# Fitting a nanobody to a Natrialba cupin

This site on a cupin from Natrialba mixes acidic side chains, exposed loop backbone and hydrophobic residues on strands. A binder has to cover the nonpolar surface while compensating the polar groups for the water it displaces.

Target sequence: MSYRKVNYEEVDQVSSAMHVLSDPLETEQVGVTVARCDPDWKSKPHDHTDNDHEEVYVLIEGEATVVVDDDPVAMEAGDALWIPPESTRQIRNGDTESAFVLVSAPSLRDDDGDGNGDSDGDGNGSGNGDWLLSGFAG

Starting nanobody (VHH): DVQLQASGGGSVQAGGSLRLSCVASQNDFEDYSYGWYRQVPGSQRERVALIGGDKADYAGSVEGRFTISRDNAKNSIYLQMNNLKPEDSAVYYCRASLVNLYWGQGTQVTVSS

Predicted structure:
Amino acid sequence: MSYRKVNYEEVDQVSSAMHVLSDPLETEQVGVTVARCDPDWKSKPHDHTDNDHEEVYVLIEGEATVVVDDDPVAMEAGDALWIPPESTRQIRNGDTESAFVLVSAPSLRDDDGDGNGDSDGDGNGSGNGDWLLSGFAG
Amino acid sequence: DVQLQASGGGSVQAGGSLRLSCVASQNDFEDYSYGWYRQVPGSQRERVALIGGDKADYAGSVEGRFTISRDNAKNSIYLQMNNLKPEDSAVYYCRASLVNLYWGQGTQVTVSS
Repeated sequence: MSYRKVNYEEVDQVSSAMHVLSDPLETEQVGVTVARCDPDWKSKPHDHTDNDHEEVYVLIEGEATVVVDDDPVAMEAGDALWIPPESTRQIRNGDTESAFVLVSAPSLRDDDGDGNGDSDGDGNGSGNGDWLLSGFAG
Repeated sequence: DVQLQASGGGSVQAGGSLRLSCVASQNDFEDYSYGWYRQVPGSQRERVALIGGDKADYAGSVEGRFTISRDNAKNSIYLQMNNLKPEDSAVYYCRASLVNLYWGQGTQVTVSS
């Protein structure tokens, strides 16, 4: 198997607008979603201080506002917005249909610096596995 | 935070059945897409089953034998695995997806001949 292809229109939507392409593409780290936003549609805001994924929102059709930490950012087609893990974000669509491509990936911060598992002294003491990722909810 | 707790793995003879469970700890459980993936040592994780809104999708190798389901009242996703074969042996992971990807801890399934 060398590649996978899917059309977002074939992917069942969740959250009223979101076609999660990462599922049929079987990505392990990169999140990719197409949001097809009806007039006046709003995503749920994510109010979360420990998210360690970075995100990029690319507006590909129409116009919208993305609110980042209570700062409204006007978007027109072709704009891309990088959002750090710690910021809240919400898409607020305008009065016409729009479409975004939403991309996420894990931050390459402190936890990627050690390829050797020898540094962990507390095996299974906390119940926190290597798989526990702080996440975006929104 | 989105936290996923997978359980239900174990050892079983070929032809047997197991049911995997994954409990999600987040608000808005219903807004996410969910899936089960599996991995054998030395290989990439592969998709086993997905459930978005109401539609389920399966890898060809498990279709007709495995069933993914979702119980919104219990914030839980299940994988019913029937007629298990030795090639189904793997570590199984549940995943929640919206924009970000959230992986649960793996649960080992071992199917002996």

All structures and binding outcomes here are computed, and none comes from an experiment. Residues are numbered sequentially along each chain, not by an antibody scheme. Every change is in the binder, and each mutant is built from the running best and compared with it.

## The CDR3 loop and its neighbours

What do N100P and L101N do together? Binder Asn100 lies against target His53 and hydrogen-bonds to Ser104, while binder Leu101 covers target Gln29, Val30 and Gly31.

Result: The mutant ranks far lower, and no reliable binding pose emerges. Proline may restrict the loop, and asparagine may remove useful nonpolar surface, but their effects cannot be separated.

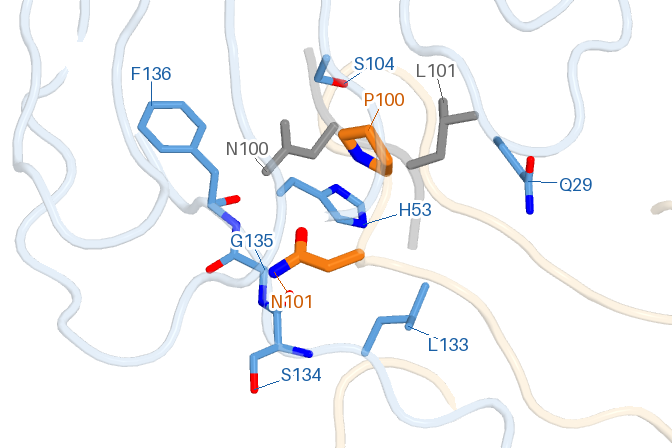
N100P and L101N laid onto the earlier pose near target Gln29, His53 and Ser104, with old side chains gray, new ones orange and target residues blue. In every panel, a dashed line is a polar contact in that particular model; only those that persist from model to model count as bonds in the text.

How does the pair V99I and L101F fare? Binder Val99 touches target Leu102 and makes a backbone hydrogen bond to Ser104; binder Leu101 rests on target Gln29 through Gly31.

Result: Computed binding goes up, and this mutant becomes the running best. Ile99 reaches target Glu55 and Tyr57 as well as Leu102, while Phe101 adds target Ser22 and Glu28. The broader packing probably outweighs lost hydrogen bonds to target Ser104 and Glu28, though neither change can be credited alone. Elsewhere, binder Asp31 and Gly53 gain backbone hydrogen bonds to target Ser15 and Gln13, respectively.

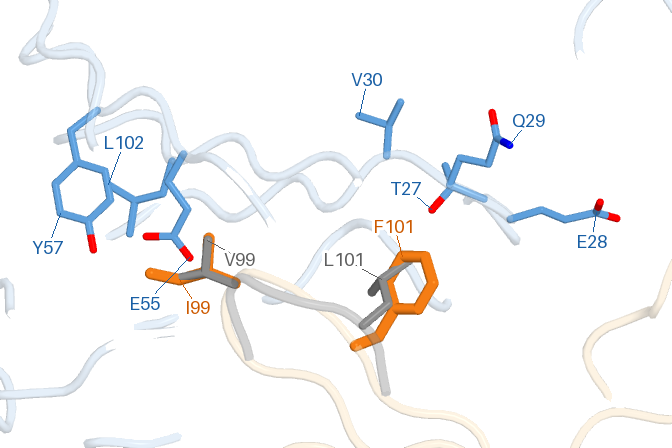
V99I and L101F with target Glu28, Gln29, Val30, Glu55, Tyr57 and Leu102.

What follows from combining G53P in CDR2 with F101Y? The backbone of binder Gly53 hydrogen-bonds to target Asp12 and Gln13, and binder Phe101 contacts target Ser22 and Glu28 through Gly31.

Result: Predicted affinity is far lower, with no dependable placement of the binder. Proline lacks a backbone NH and tyrosine adds a hydroxyl that may be costly to bury, so either could be responsible.

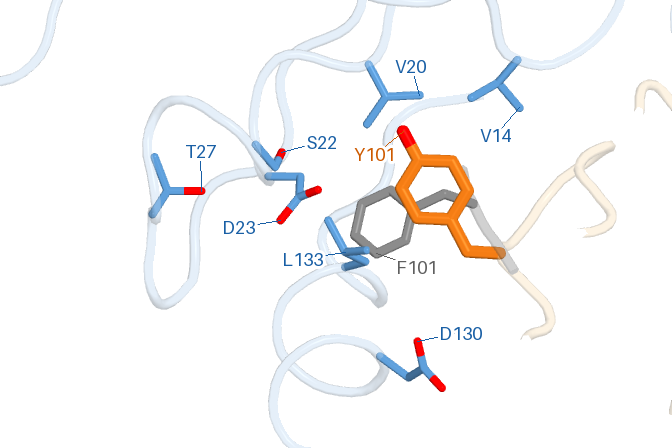
F101Y with target Val20, Ser22, Asp23 and Thr27.

What happens with Y102R? Binder Tyr102, in CDR3, hydrogen-bonds to target His48 and leans on Asn51.

Result: Computed binding goes down sharply, and the pose becomes uncertain. A flexible, charged arginine presumably cannot reproduce the fit of the ring and its hydroxyl, even on an acidic target.

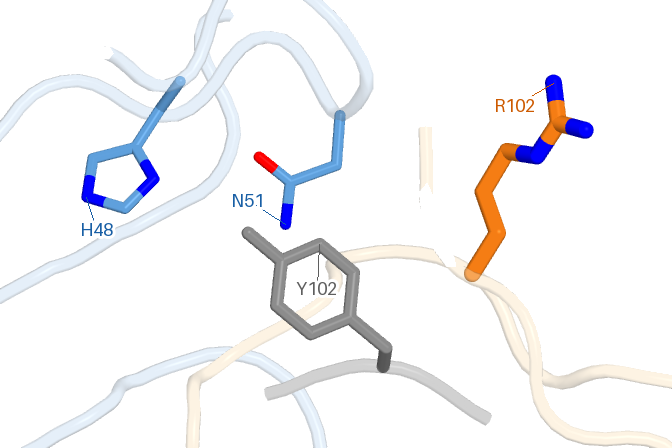
Y102R laid onto the earlier pose beside target His48 and Asn51.

How does L98Y affect the fit? Binder Leu98, also in CDR3, sits against target Met18 and hydrogen-bonds through its backbone to Thr33.

Result: The mutant ranks lower. Tyr98 keeps these contacts and also reaches target Val14, while binder Asp54 comes close to the like-charged target Asp12. That repulsion may contribute, but the contacts do not clearly explain the decline.

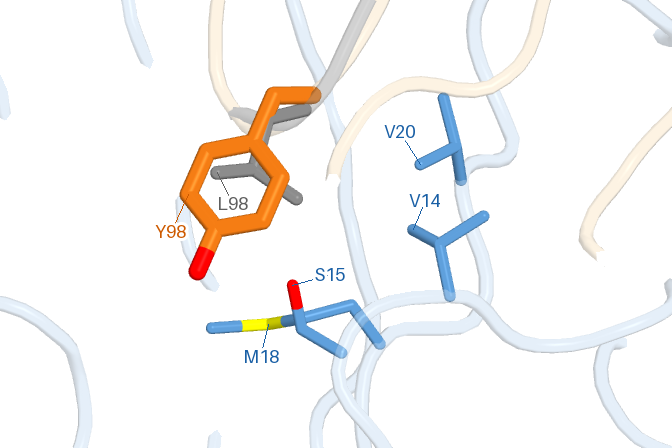
L98Y with target Val14, Ser15, Met18 and Val20.

What does F101K do where the binder's ring lies across target Ser22 and Glu28 through Gly31?

Result: The modelled interface deteriorates greatly, leaving no trustworthy pose. Although target Glu28 offers an opposite charge, lysine probably cannot replace the broad nonpolar face of phenylalanine.

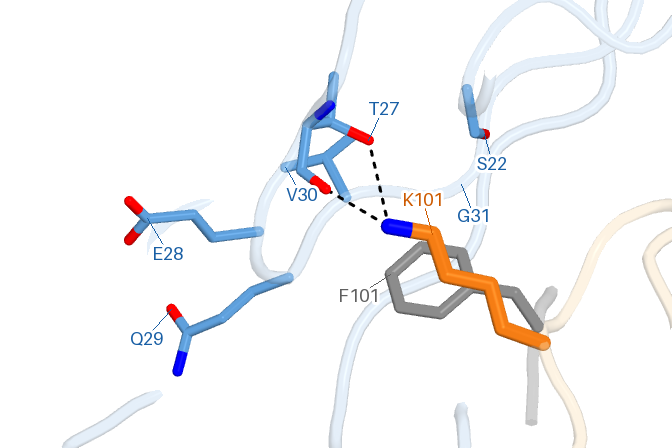
F101K with target Ser22 and Thr27 through Gly31.

What is the effect of K55Q in CDR2? Binder Lys55 rests against target Asp12 and makes a backbone hydrogen bond to it.

Result: Predicted affinity is lower. Gln55 preserves both interactions, so the likely cost is the loss of positive charge near an acidic residue, even though the lysine forms no salt bridge in the running best.

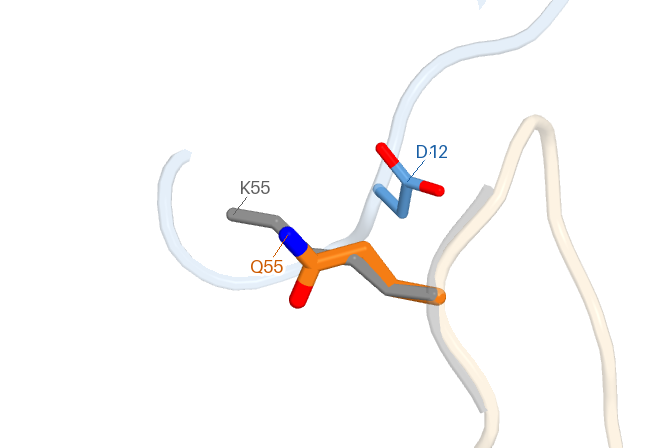
K55Q beside target Asp12.

How does CDR3 respond to N100G? In the running best, binder Asn100 hydrogen-bonds to target His48 and Asn51 and contacts His53.

Result: The modelled interface improves, and N100G joins V99I and L101F in the running best. Gly100 only grazes target Gly31 and Ser104, but binder Tyr102 gains a hydrogen bond to target Asn51. Glycine may ease the turn of the loop or make room for that tyrosine.

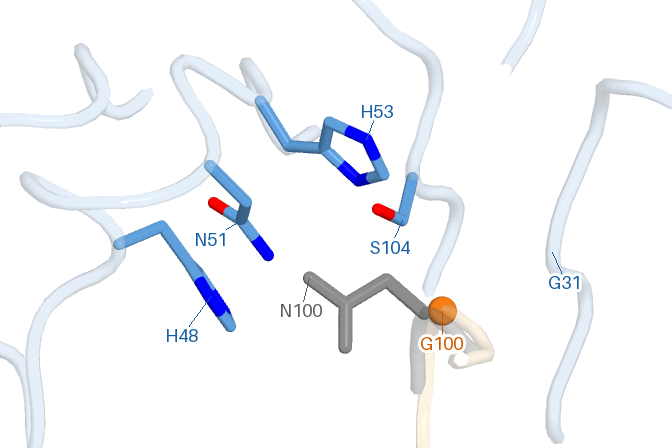
N100G with target Gly31, His48, Asn51, His53 and Ser104.

What comes of F101D? Binder Phe101 now covers target Ser22, Glu28, Gln29 and Gly31.

Result: This mutant ranks far lower and cannot be placed reliably. Aspartate removes the ring and would bring negative charge near target Glu28. Since lysine also fares badly here, lost nonpolar packing is the simplest shared explanation.

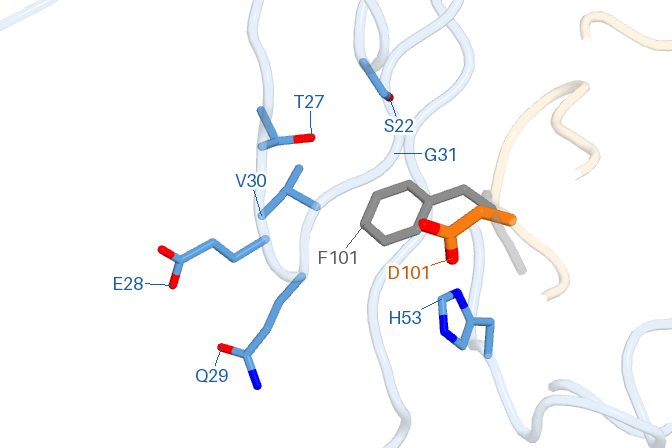
F101D with target Ser22, Thr27 through Gly31, and His53.

## Around the target's charged residues

What does K55Y do to the junction with target Asp12, which binder Lys55 touches and hydrogen-bonds through its backbone?

Result: Computed binding goes down steeply. Tyr55 scarcely reaches target Asp12, and binder Gly53 loses its backbone bonds to target Asp12 and Gln13, although new hydrogen bonds appear elsewhere. Like glutamine, tyrosine removes the charge, and its bulk may also unsettle CDR2.

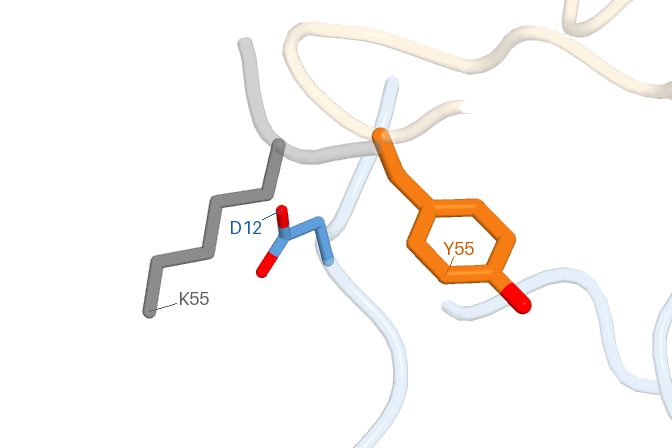
K55Y beside target Asp12.

How does R95H fare at the base of CDR3? Binder Arg95 forms a salt bridge with target Asp23 and hydrogen-bonds to the backbone of target Ser22 and Thr27.

Result: Predicted affinity is much lower. His95 makes only marginal contact with target Asp23, and binder Gly53 loses its bond to target Gln13. Shorter and mostly neutral, histidine appears to lack the reach and charge to link these groups.

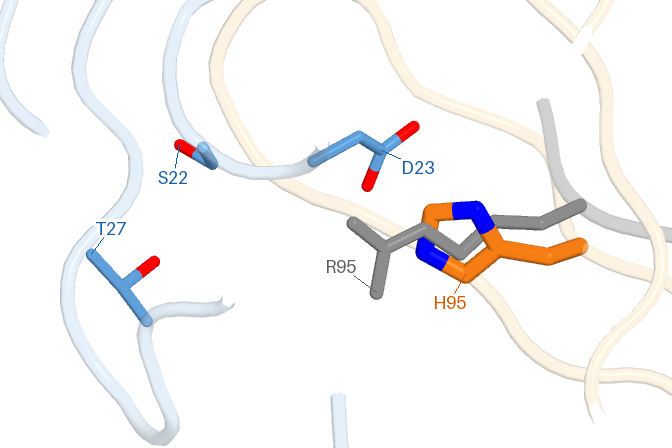
R95H with target Ser22, Asp23 and Thr27.

What happens with D28G in CDR1, where binder Asp28 lightly brushes target Lys44?

Result: Computed binding is essentially unchanged, and the running best keeps Asp28. Gly28 is just as peripheral to target Lys44, which suggests that this side chain contributes little in the current pose.

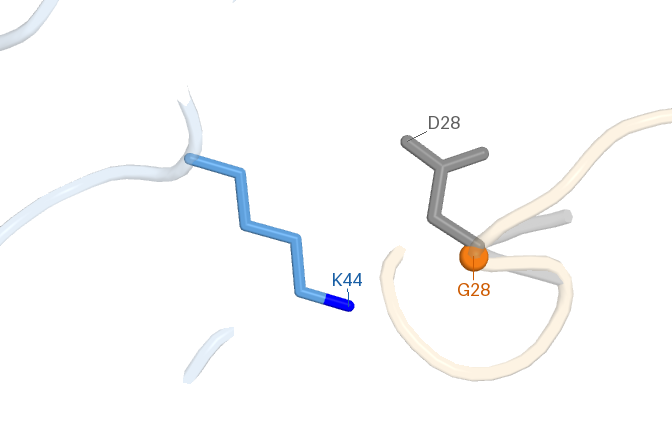
D28G near target Lys44.

What do G52K and Y102T do together? Binder Gly52, in CDR2, skims target Asp12 through Val14; binder Tyr102 hydrogen-bonds to target His48 and Asn51 and rests on the latter.

Result: The modelled interface deteriorates markedly. Lys52 contacts target Asp12 and Val14 and bonds to the Asp12 backbone, and binder Lys55 gains a salt bridge to that aspartate. Thr102, however, loses the tyrosine's hydrogen bonds and hardly meets target Asn51, while binder Asp31 and Tyr37 also lose hydrogen bonds. Losing the tyrosine is a plausible cost, as with Y102R, but Lys52 may share the blame.

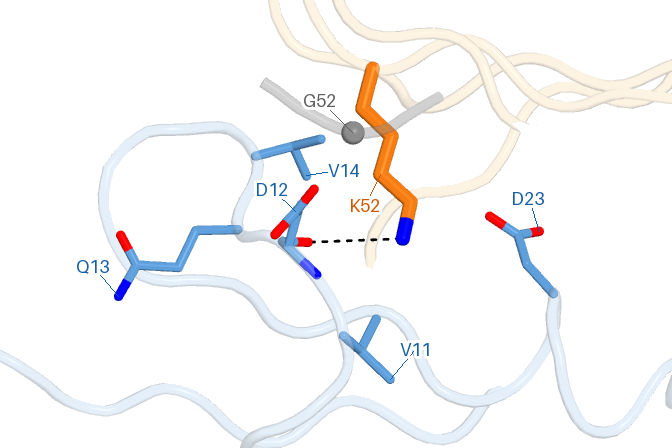
G52K with target Val11 through Val14 and Asp23.

How does K55Y behave alongside R95N? Binder Lys55 adjoins target Asp12, while binder Arg95 links target Asp23 with the backbone of Ser22 and Thr27.

Result: The pair ranks far lower and yields no credible pose. Asparagine lacks arginine's length and charge, but K55Y is very damaging by itself, so the share due to R95N is unknown.

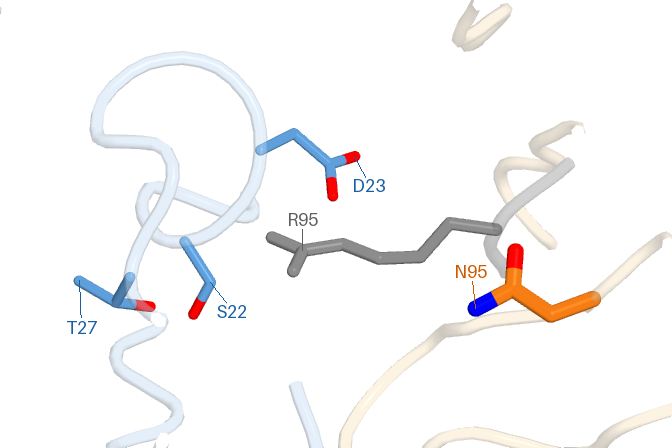
R95N with target Ser22, Asp23 and Thr27.

What about D31T with R95H? Binder Asp31, in CDR1, has a salt bridge to target Lys44 and a backbone hydrogen bond to Ser15; binder Arg95 engages target Ser22, Asp23 and Thr27.

Result: Predicted affinity is far lower. Thr31 keeps the backbone bond and His95 hydrogen-bonds to target Asp23, but neither forms a salt bridge. Lost charge pairing is a likely cause, although R95H alone could account for a large drop.

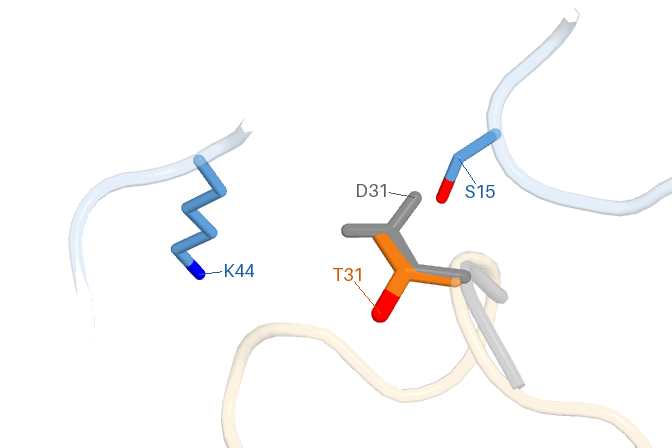
D31T with target Ser15 and Lys44.

## Packing against the strands and the N-terminal loop

What does the isomer swap I99L do? Binder Ile99 nestles against target Glu55, Tyr57, Leu102 and Val103.

Result: Computed binding goes down by a large margin. Leu99 retains target Glu55 and Leu102 but loses Tyr57 and Val103, and binder Tyr102 loses its bond to target Asn51. Isoleucine, like the original valine, branches next to the backbone, a shape that may suit this surface better.

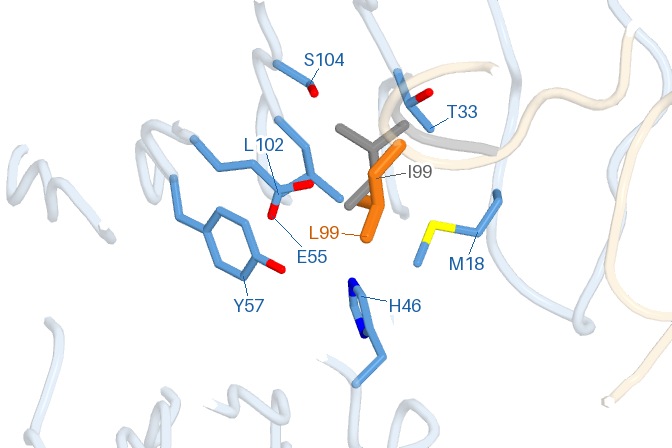
I99L with target Glu55, Tyr57, Leu102 and Ser104.

How does G52L fare, given that binder Gly52 only skirts target Asp12, Gln13 and Val14?

Result: The mutant ranks lower. Leu52 presses against target Asp12 and Val14, but backbone hydrogen bonds disappear between binder Gly53 and target Asp12 and Gln13, and between binder Asp31 and target Ser15. The Asp31 bond is also lost in the mutant carrying G52K, suggesting that a large side chain here crowds the target loop.

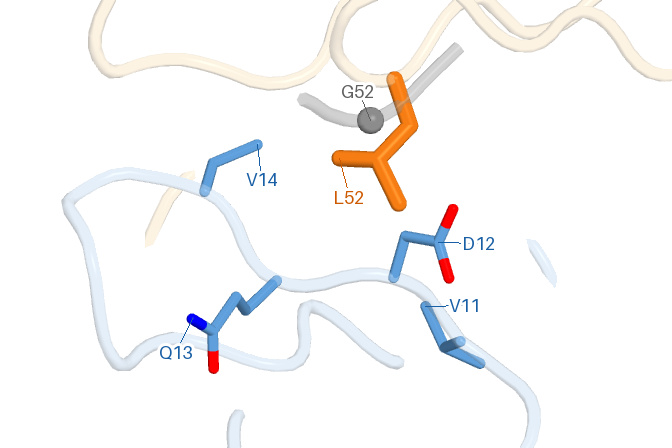
G52L with target Val11 through Val14.

## The whole interface

The overall best design carries V99I, N100G and L101F. It ranks far higher than the starting nanobody, and its interface is predicted with moderate confidence.

Final sequence: DVQLQASGGGSVQAGGSLRLSCVASQNDFEDYSYGWYRQVPGSQRERVALIGGDKADYAGSVEGRFTISRDNAKNSIYLQMNNLKPEDSAVYYCRASLIGFYWGQGTQVTVSS

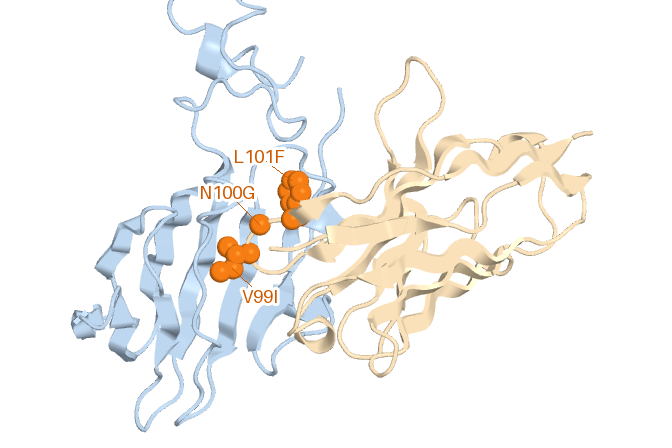
The final complex, with the target pale blue, the binder pale orange and the side chains that differ from the start as orange spheres.

The predictions favor a closely fitted CDR3: Leu98 on target Met18, β-branched Ile99 against target Tyr57 and Leu102, a glycine at 100, and the nonpolar ring of Phe101 beside target Ser22, Glu28, Gln29 and Gly31. Polar anchors flank this stretch, with binder Arg95 pairing with target Asp23 and binder Tyr102 bonding to target His48 and Asn51.

In CDR2, they favor a positive Lys55 near target Asp12 and a small Gly52, with the backbone of binder Gly53 free to bond to the target loop. In CDR1, binder Asp28 appears dispensable, while the value of the salt bridge from binder Asp31 to target Lys44 remains unresolved.

They disfavor charge at binder position 101, leucine at 99, tyrosine at 98, bulk at 52, and the tested replacements of Lys55, Arg95 and Tyr102. Proline at 53 or 100 is also suspect, though each appears only alongside another change. Added contact seems to help predicted binding only when the side chain's shape suits the surface and the neighbouring loops stay well seated.